Editing a helical minibinder against a PAS domain

The target, a PAS fold-4 domain-containing protein from Rhodospirillales: MRNPTPTYKLVHHQLAASDLGGPLFQPVLQVWNELKKDAFAPSWAVADILKYPAAAVPYFTVVEVIENPQKFKYRFWGTGLADVKGFDYTGRSPLDHLPEEHGRAIDREYRMVVAERRAIAFVHDLRPRTDQPSRFQECLRLPMSNDGETVTHVISYSDWQTENEKWKRFFETQ

The starting binder, 63 residues long: MDDDDENELFKFISEFLEAYLRGMSPEEAKEYLSLLEIWSRKFPEYADTLEKLRRLIEELLRR

Co-folded model of the target and the binder:
């Protein structure tokens, strides 16, 4: 029996250390908060990437927000993420994820970050096959603004390094 | 800097960080020092950022 779509659970949290379990989420969020100060979001610049924890950066993605109509383009797909997943979506859209329902769910998450203008955490329930357990993955999405008015970029981070070999095997069997 | 150059710099930084955290050989570290010099000349606006990576390599080579 084919299970064509991983189950998604969209969890909308105020971010606190107790809400995300991976060891680098709080350090990443702390840097983001320090950079934004009183603004709703920090400026996006390549030069600031090393202010984030070194172990997290290879697992970042960055999307550019394109308006009229609103859509998203991956400007950065971390090399650690590419190694775990076996693909690199630099230059592509979140809508290009498969299955198509997954792509639409990711697109909705980005639209939510843009609309709400705040850091949002998500929990994804991934189920590869009916005879295997669900795997849960936390995702932190951080708005960035180069004009101080709109979300122009979004950094995303998930903990693929904890249990890295299990995650690699998971994606290899898809 | 255009989008393609920015993306290349991101990939370089990301690969560097993975290699650094994995533990570079002395030969690999010297190759990265050469690349950092090239990148620093090409993109002087990132010289401070790239200097941070250089310091990481220099500490590793002293061990």
């Amino acid at each position: 029996m084919r299970n064509p779509t991983p189950t998604y659970k969209l969890v909308h949290h105020q971010l606190a250390a107790s809400d995300l379990g991976g060891p680098l989420f709080q350090p990443v969020l702390q840097v983001w908060n320090e950079l934004k100060k009183d603004a709703f979001a920090p400026s996006w610049a390549v030069a600031d990437i090393l202010k984030y924890p070194a172990a997290a950066v290879p697992y970042f993605t960055v999307v550019e927000v394109i308006e009229n109509p609103q859509k998203f383009k991956y400007r950065f797909w971390g090399t650690g993420l590419a190694d775990v997943k076996g693909f690199d979506y630099t230059g592509r859209s979140p809508l290009d994820h498969l299955p198509e329902e997954h792509g639409r769910a990711i697109d909705r998450e980005y639209r939510m970050v843009v609309a709400e203008r705040r850091a949002i955490a998500f929990v994804h329930d991934l189920r590869p096959r009916t005879d295997q357990p669900s795997r849960f993955q936390e995702c932190l999405r951080l708005p960035m603004s180069n004009d101080g008015e709109t979300v122009t970029h979004v950094i995303s981070y998930s903990d693929w390094q904890t249990e890295n070999e299990k995650w690699k095997r998971f994606f290899e069997t898809q | 800097m255009d989008d393609d150059d920015e993306n290349e710099l991101f990939k370089f930084i990301s690969e560097f960080l993975e290699a650094y955290l994995r533990g570079m050989s002395p030969e690999e570290a010297k190759e990265y020092l050469s690349l950092l010099e090239i990148w620093s000349r090409k993109f002087p606006e990132y010289a401070d950022t790239l200097e941070k990576l250089r310091r990481l390599i220099e500490e590793l080579l002293r061990r």

The site on the target combines a largely nonpolar helical stretch, from Val46 to Val57, with neighbouring Trp44 and Pro58, strand residues including Arg75 and Phe76, and a polar edge around Thr79 and Asp83. The binder lays its first helix across this surface, with help from its third helix and the loop before it. All structures and binding outcomes here come from computation, not experiment. Each step edits the best design so far, called the parent.

The first step combines D3H, F10I, L21I and K52D, and is predicted to bind worse. Binder position 3 gives up its salt bridge to target Arg75, and the smaller Ile10 no longer reaches target Trp44 or Ile49. Either could matter. Binder Ile21 still meets target Ala55, and position 52 has no steady contact before or after.

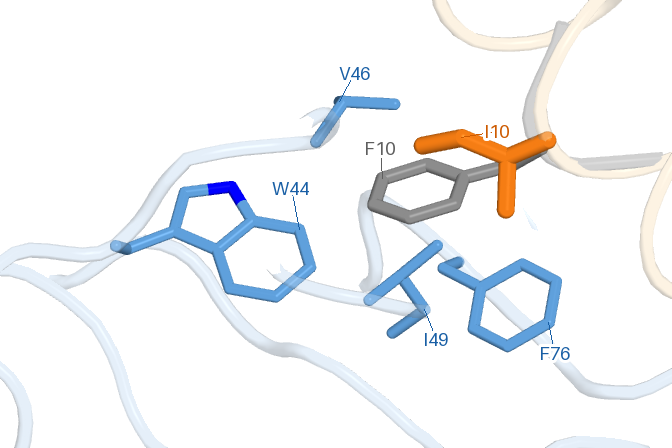
F10I beside target Trp44, Val46, Ile49 and Phe76, with the old side chain gray, the new one orange and target residues blue. These views use one predicted model apiece and draw its polar contacts as dashes; the text goes by what most predictions agree on, which may be fewer bonds.

S14V, L21I, T49S and K52G together bring a large predicted loss. The variant cannot be placed on the target with confidence, so its contacts are unknown. In the parent, binder Ser14 hydrogen-bonds to target Thr79, and valine lacks the hydroxyl for that job. Glycine may also loosen the third helix, and serine offers target Leu50 less surface than threonine.

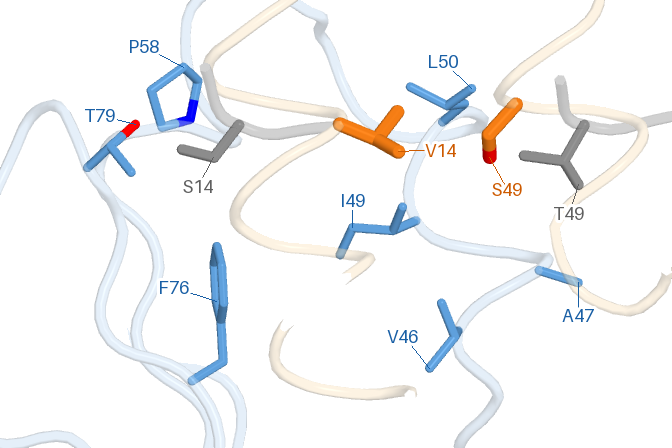
S14V and T49S, overlaid on the parent's pose, near target Ala47, Leu50, Phe76 and Thr79.

Next, E15R alone is predicted to bind better and becomes the parent. Both side chains rest against target Thr79, while packing shifts around binder positions 6, 10, 14 and 21. The likely explanation is charge: target Asp83 is nearby, and should prefer arginine to glutamate.

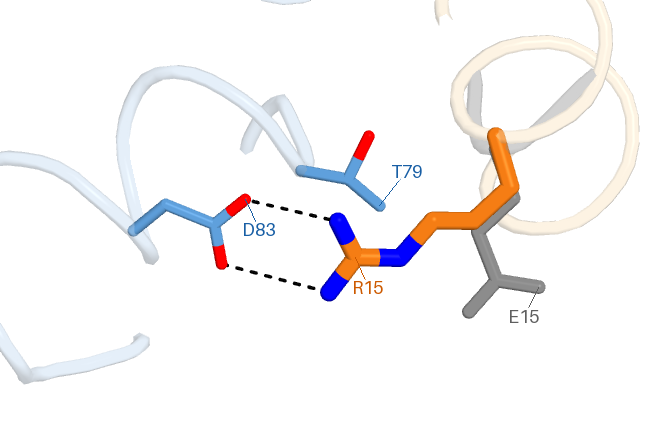
E15R with target Thr79 and Asp83.

E6Q with F10L gives a predicted gain, and both are carried forward. Binder Gln6 trades the glutamate's salt bridge to target Arg75 for packing on Val46. Binder Leu10 keeps target Ile49 and Phe76, leaves Gly78, and picks up Trp44 and Val46. Leucine may fit this hollow more comfortably, though the two edits share the credit.

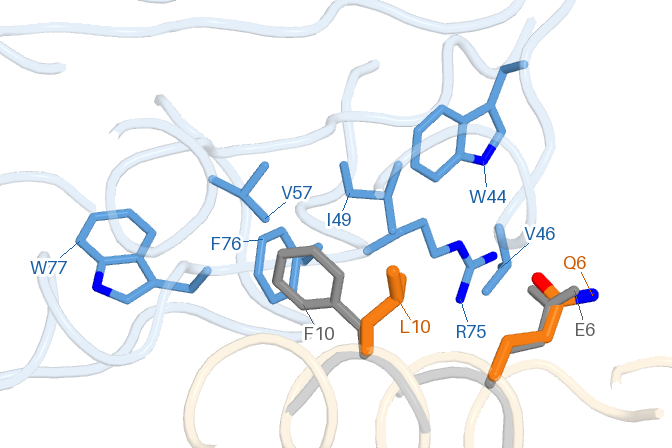
F10L and E6Q among target Trp44, Val46, Ile49, Arg75 and Phe76.

Y46A leaves predicted binding essentially unchanged, and the parent stays. The tyrosine, in a binder loop, lies against target Val46 and Ala47, whereas alanine makes no steady contact. That packing apparently contributes little.

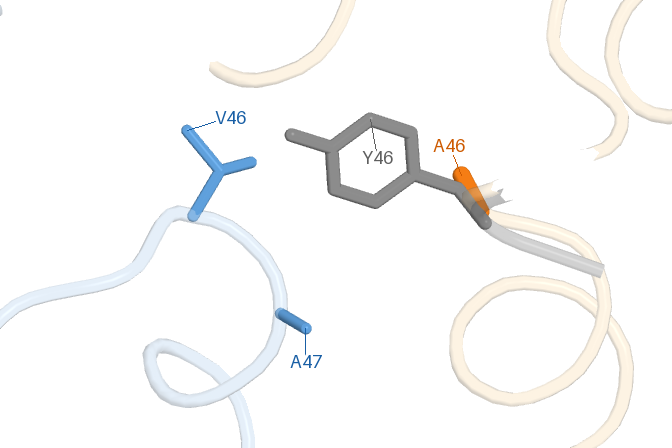
Y46A next to target Val46 and Ala47.

With E18H, in the first helix, the binder is predicted to bind worse. Histidine removes a negative charge near target Asp83 and extends the packing to Gly80 and Asp83, but loses the glutamate's hydrogen bond to Thr79. Binder Arg15 also loses a salt bridge it makes to Asp83 in the parent. In this setting, those losses seem to outweigh the relief.

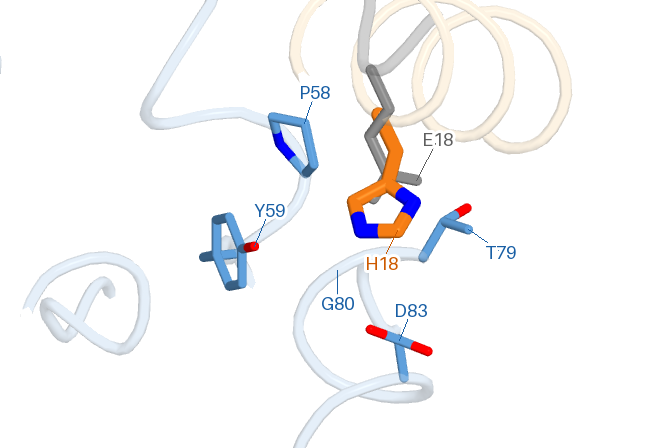
E18H by target Pro58, Thr79, Gly80 and Asp83.

The next step joins N7F, E18H, T49I and E51D for a predicted gain, and all four enter the parent. Binder Asn7 only grazes the target, but Phe7 nestles among Trp44, Val62, Arg75, Phe76 and His153. Binder Asp4 gains a salt bridge to target Arg75, and Gln6 a hydrogen bond to the Val46 backbone. Binder Ile49 packs on target Leu50 as threonine did, and Asp51 makes no steady contact. Since E18H alone was unfavorable, burying the new ring is the likeliest source of the gain.

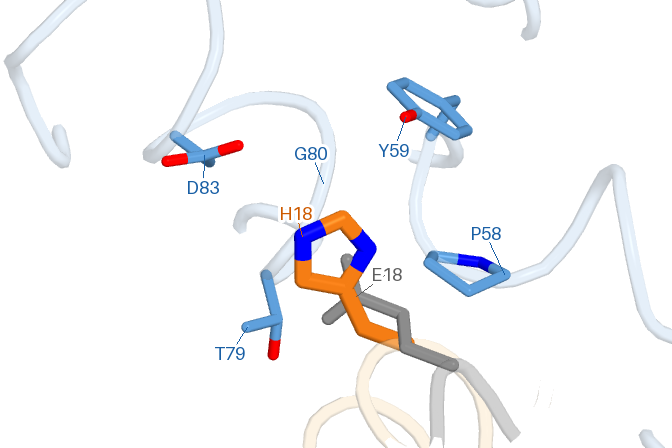
E18H with target Pro58, Tyr59, Thr79, Gly80 and Asp83.

F7L on its own produces a large predicted loss. Of the target pocket around the ring, leucine touches only Arg75, and binder Asp3 and Asp4 both lose their salt bridges to that arginine. Greasiness alone is evidently insufficient: the broad, flat ring seems to fill the pocket and steady the start of the helix.

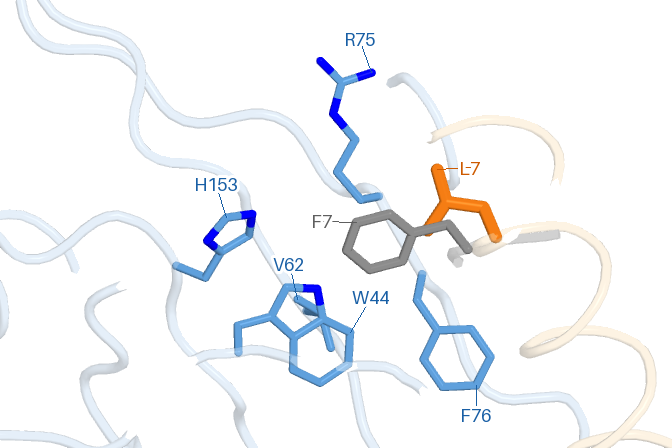
F7L among target Trp44, Val62, Arg75, Phe76 and His153.

A variant carrying D3L, L17E, H18Y and Y46F is predicted to bind worse. Binder Leu17 covers target Leu50, Ala54, Val57 and Pro58, but glutamate keeps only Ala54. A charge on that nonpolar patch is a plausible culprit, as is the Arg75 salt bridge lost by binder position 3. Binder Tyr18 adds a hydrogen bond to target Asp83 and Phe46 adds contact with Ala47, without rescuing the set.

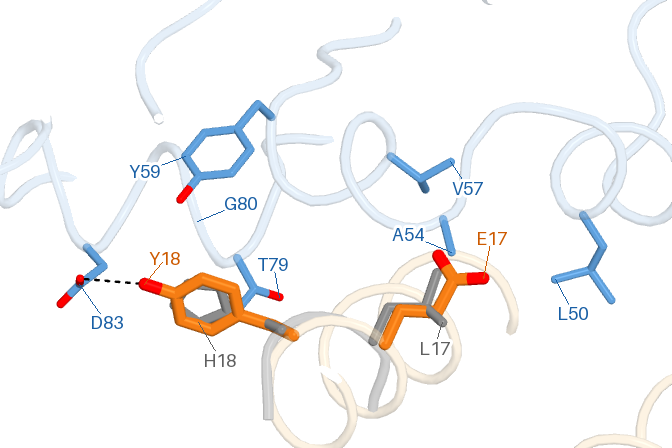
H18Y and L17E near target Leu50, Ala54, Val57, Thr79 and Asp83.

For Q6F, L10S, H18F and L53V, the result is a large predicted loss. Binder Ser10 retains only target Phe76, probably leaving the hollow underfilled, and neighbouring Phe7 slips off target Trp44 and Val62. Binder Phe6 reaches Trp44 but forfeits the hydrogen bond to Val46, Val53 hardly reaches target Leu50, and Phe18 adds contact with Asp83. The damage cannot be assigned to one edit.

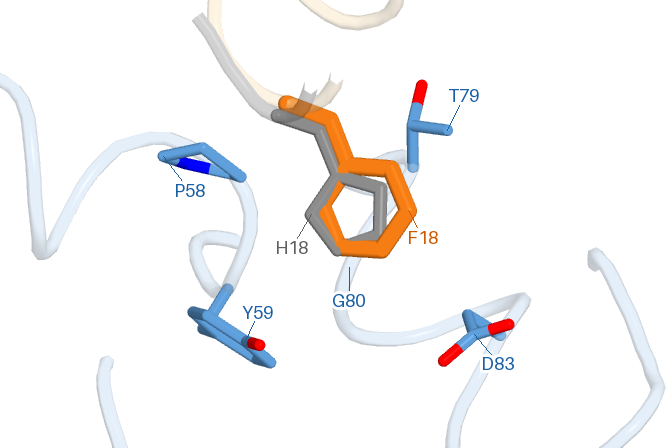
H18F beside target Pro58, Thr79, Gly80 and Asp83.

K11R with W39Q makes no real difference to predicted binding. Binder Lys11 only skims the target in this parent, while arginine hydrogen-bonds to the target's Arg75 backbone and packs on Phe76. These additions may be too exposed to count for much. Position 39, on the binder's second helix, has no steady contact either way.

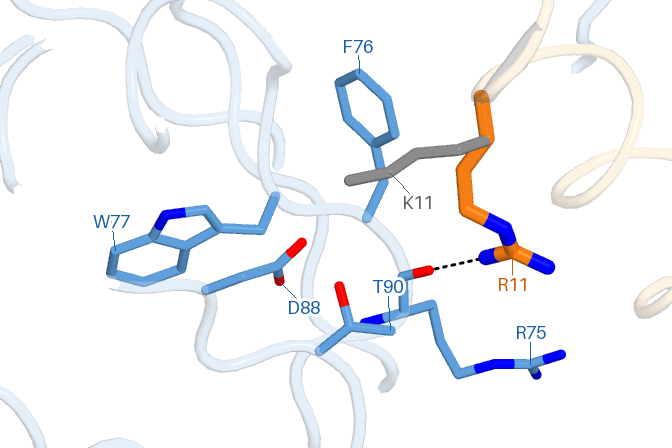
K11R near target Arg75, Phe76, Trp77, Asp88 and Thr90.

L56M is predicted to bind about as well as the parent. Neither side chain at this third-helix position engages the target steadily, and the two are similar in size and character.

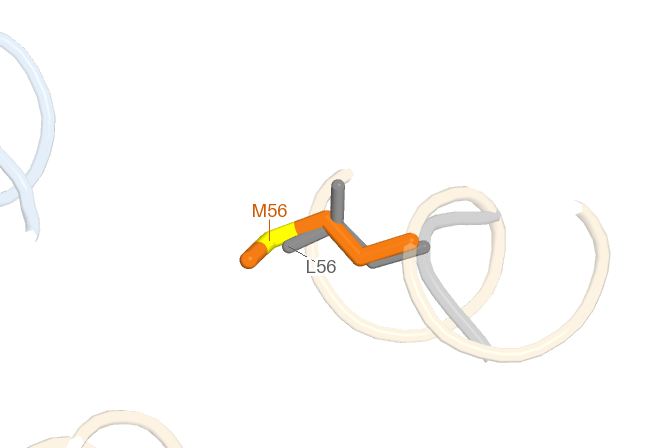
L56M, with no target residue near enough to draw.

Pairing K11R with E59A also leaves the prediction level. Binder Arg11 again finds target Arg75 and Phe76, while position 59 in the third helix stays off the interface. New contacts do not necessarily improve a design.

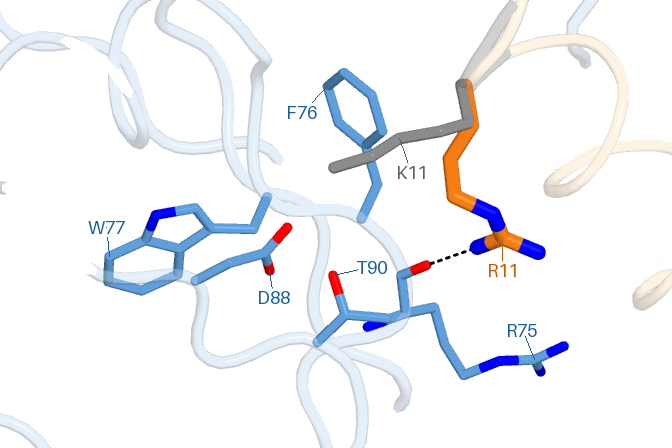
K11R alongside target Arg75, Phe76 and Thr90.

F7H and K52I are predicted to bind far worse. Binder His7 abandons the pocket for target Thr90 and a hydrogen bond to the Arg75 backbone, and the polar contacts of binder Asp4 and Gln6 disappear. Binder position 52 touches target Leu50 both before and after, so suspicion falls on the smaller, more polar ring.

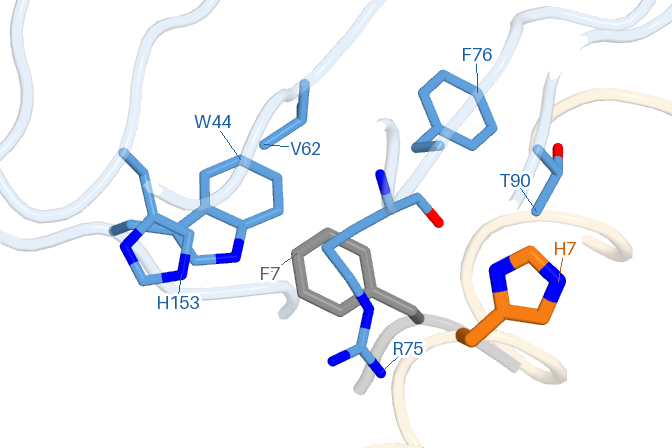
F7H with target Trp44, Val62, Arg75, Phe76, Thr90 and His153.

Together, K11R, I13V, H18Y and R55E yield neither a predicted gain nor a loss. Binder Arg11 repeats its contacts and Tyr18 again hydrogen-bonds to target Asp83, but the shorter Val13 only brushes target Ile49. Binder position 55 makes no steady contact. Small effects may cancel, or each may be negligible.

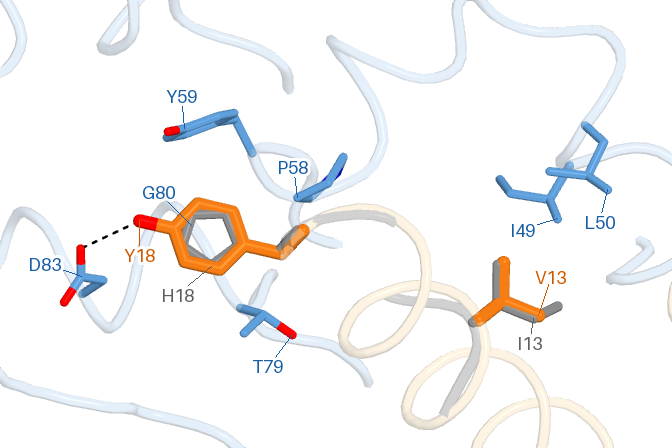
H18Y and I13V near target Ile49, Leu50, Pro58, Thr79 and Asp83.

Q6H, F7W, L9W and R15K give a predicted loss. Binder Trp7 touches the same pocket residues as phenylalanine, Trp9 stays on target Val46, and Lys15 stays on Thr79. However, binder His6 loses the hydrogen bond to Val46, Leu10 pulls away from Val46, and Ile13 shifts from target Ile49 to Leu50. The added bulk may displace the helix, but no edit is isolated.

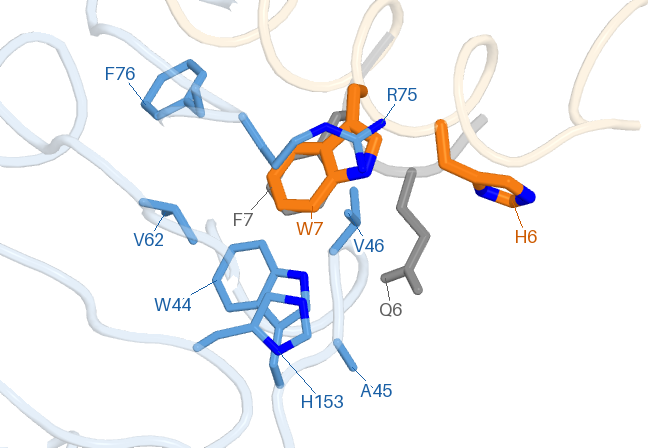
F7W and Q6H among target Trp44, Val46, Val62, Arg75, Phe76 and His153.

The best design overall comes from the seventh step. It carries E6Q, N7F, F10L, E15R, E18H, T49I and E51D, has a confidently modelled interface, and is predicted to bind far better than the start.

Its sequence: MDDDDQFELLKFISRFLHAYLRGMSPEEAKEYLSLLEIWSRKFPEYADILDKLRRLIEELLRR

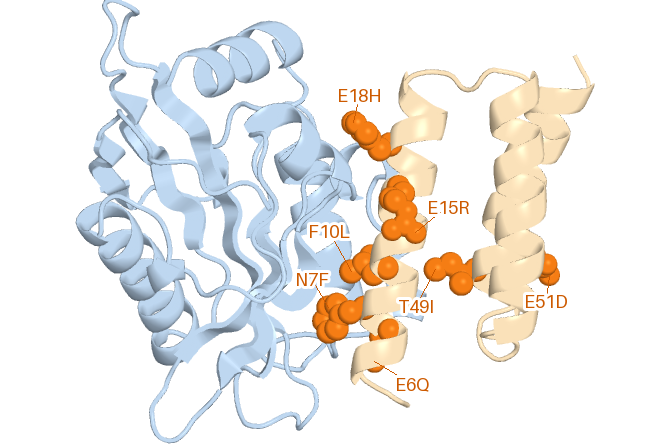
The final complex, with the target pale blue, the binder pale orange and side chains that differ from the start as orange spheres.

Against this target, the predictions favor a first helix anchored by phenylalanine at binder position 7, in the pocket formed by target Trp44, Val62, Arg75, Phe76 and His153. They also favor arginine over glutamate at 15, near target Asp83. With less certainty, since the evidence comes from combined edits, they favor leucines at 10 and 17 over the nonpolar surface, serine at 14 for target Thr79, glutamine at 6 for the target's Val46 backbone, and acidic residues near target Arg75. Position 18 has no clearly preferred side chain, and the edits tried at 11, 39, 46, 56 and 59 appear to matter little. The designs to avoid are those with leucine or histidine at 7 and, probably, those with a small polar residue at 10, a charge at 17 or no hydroxyl at 14.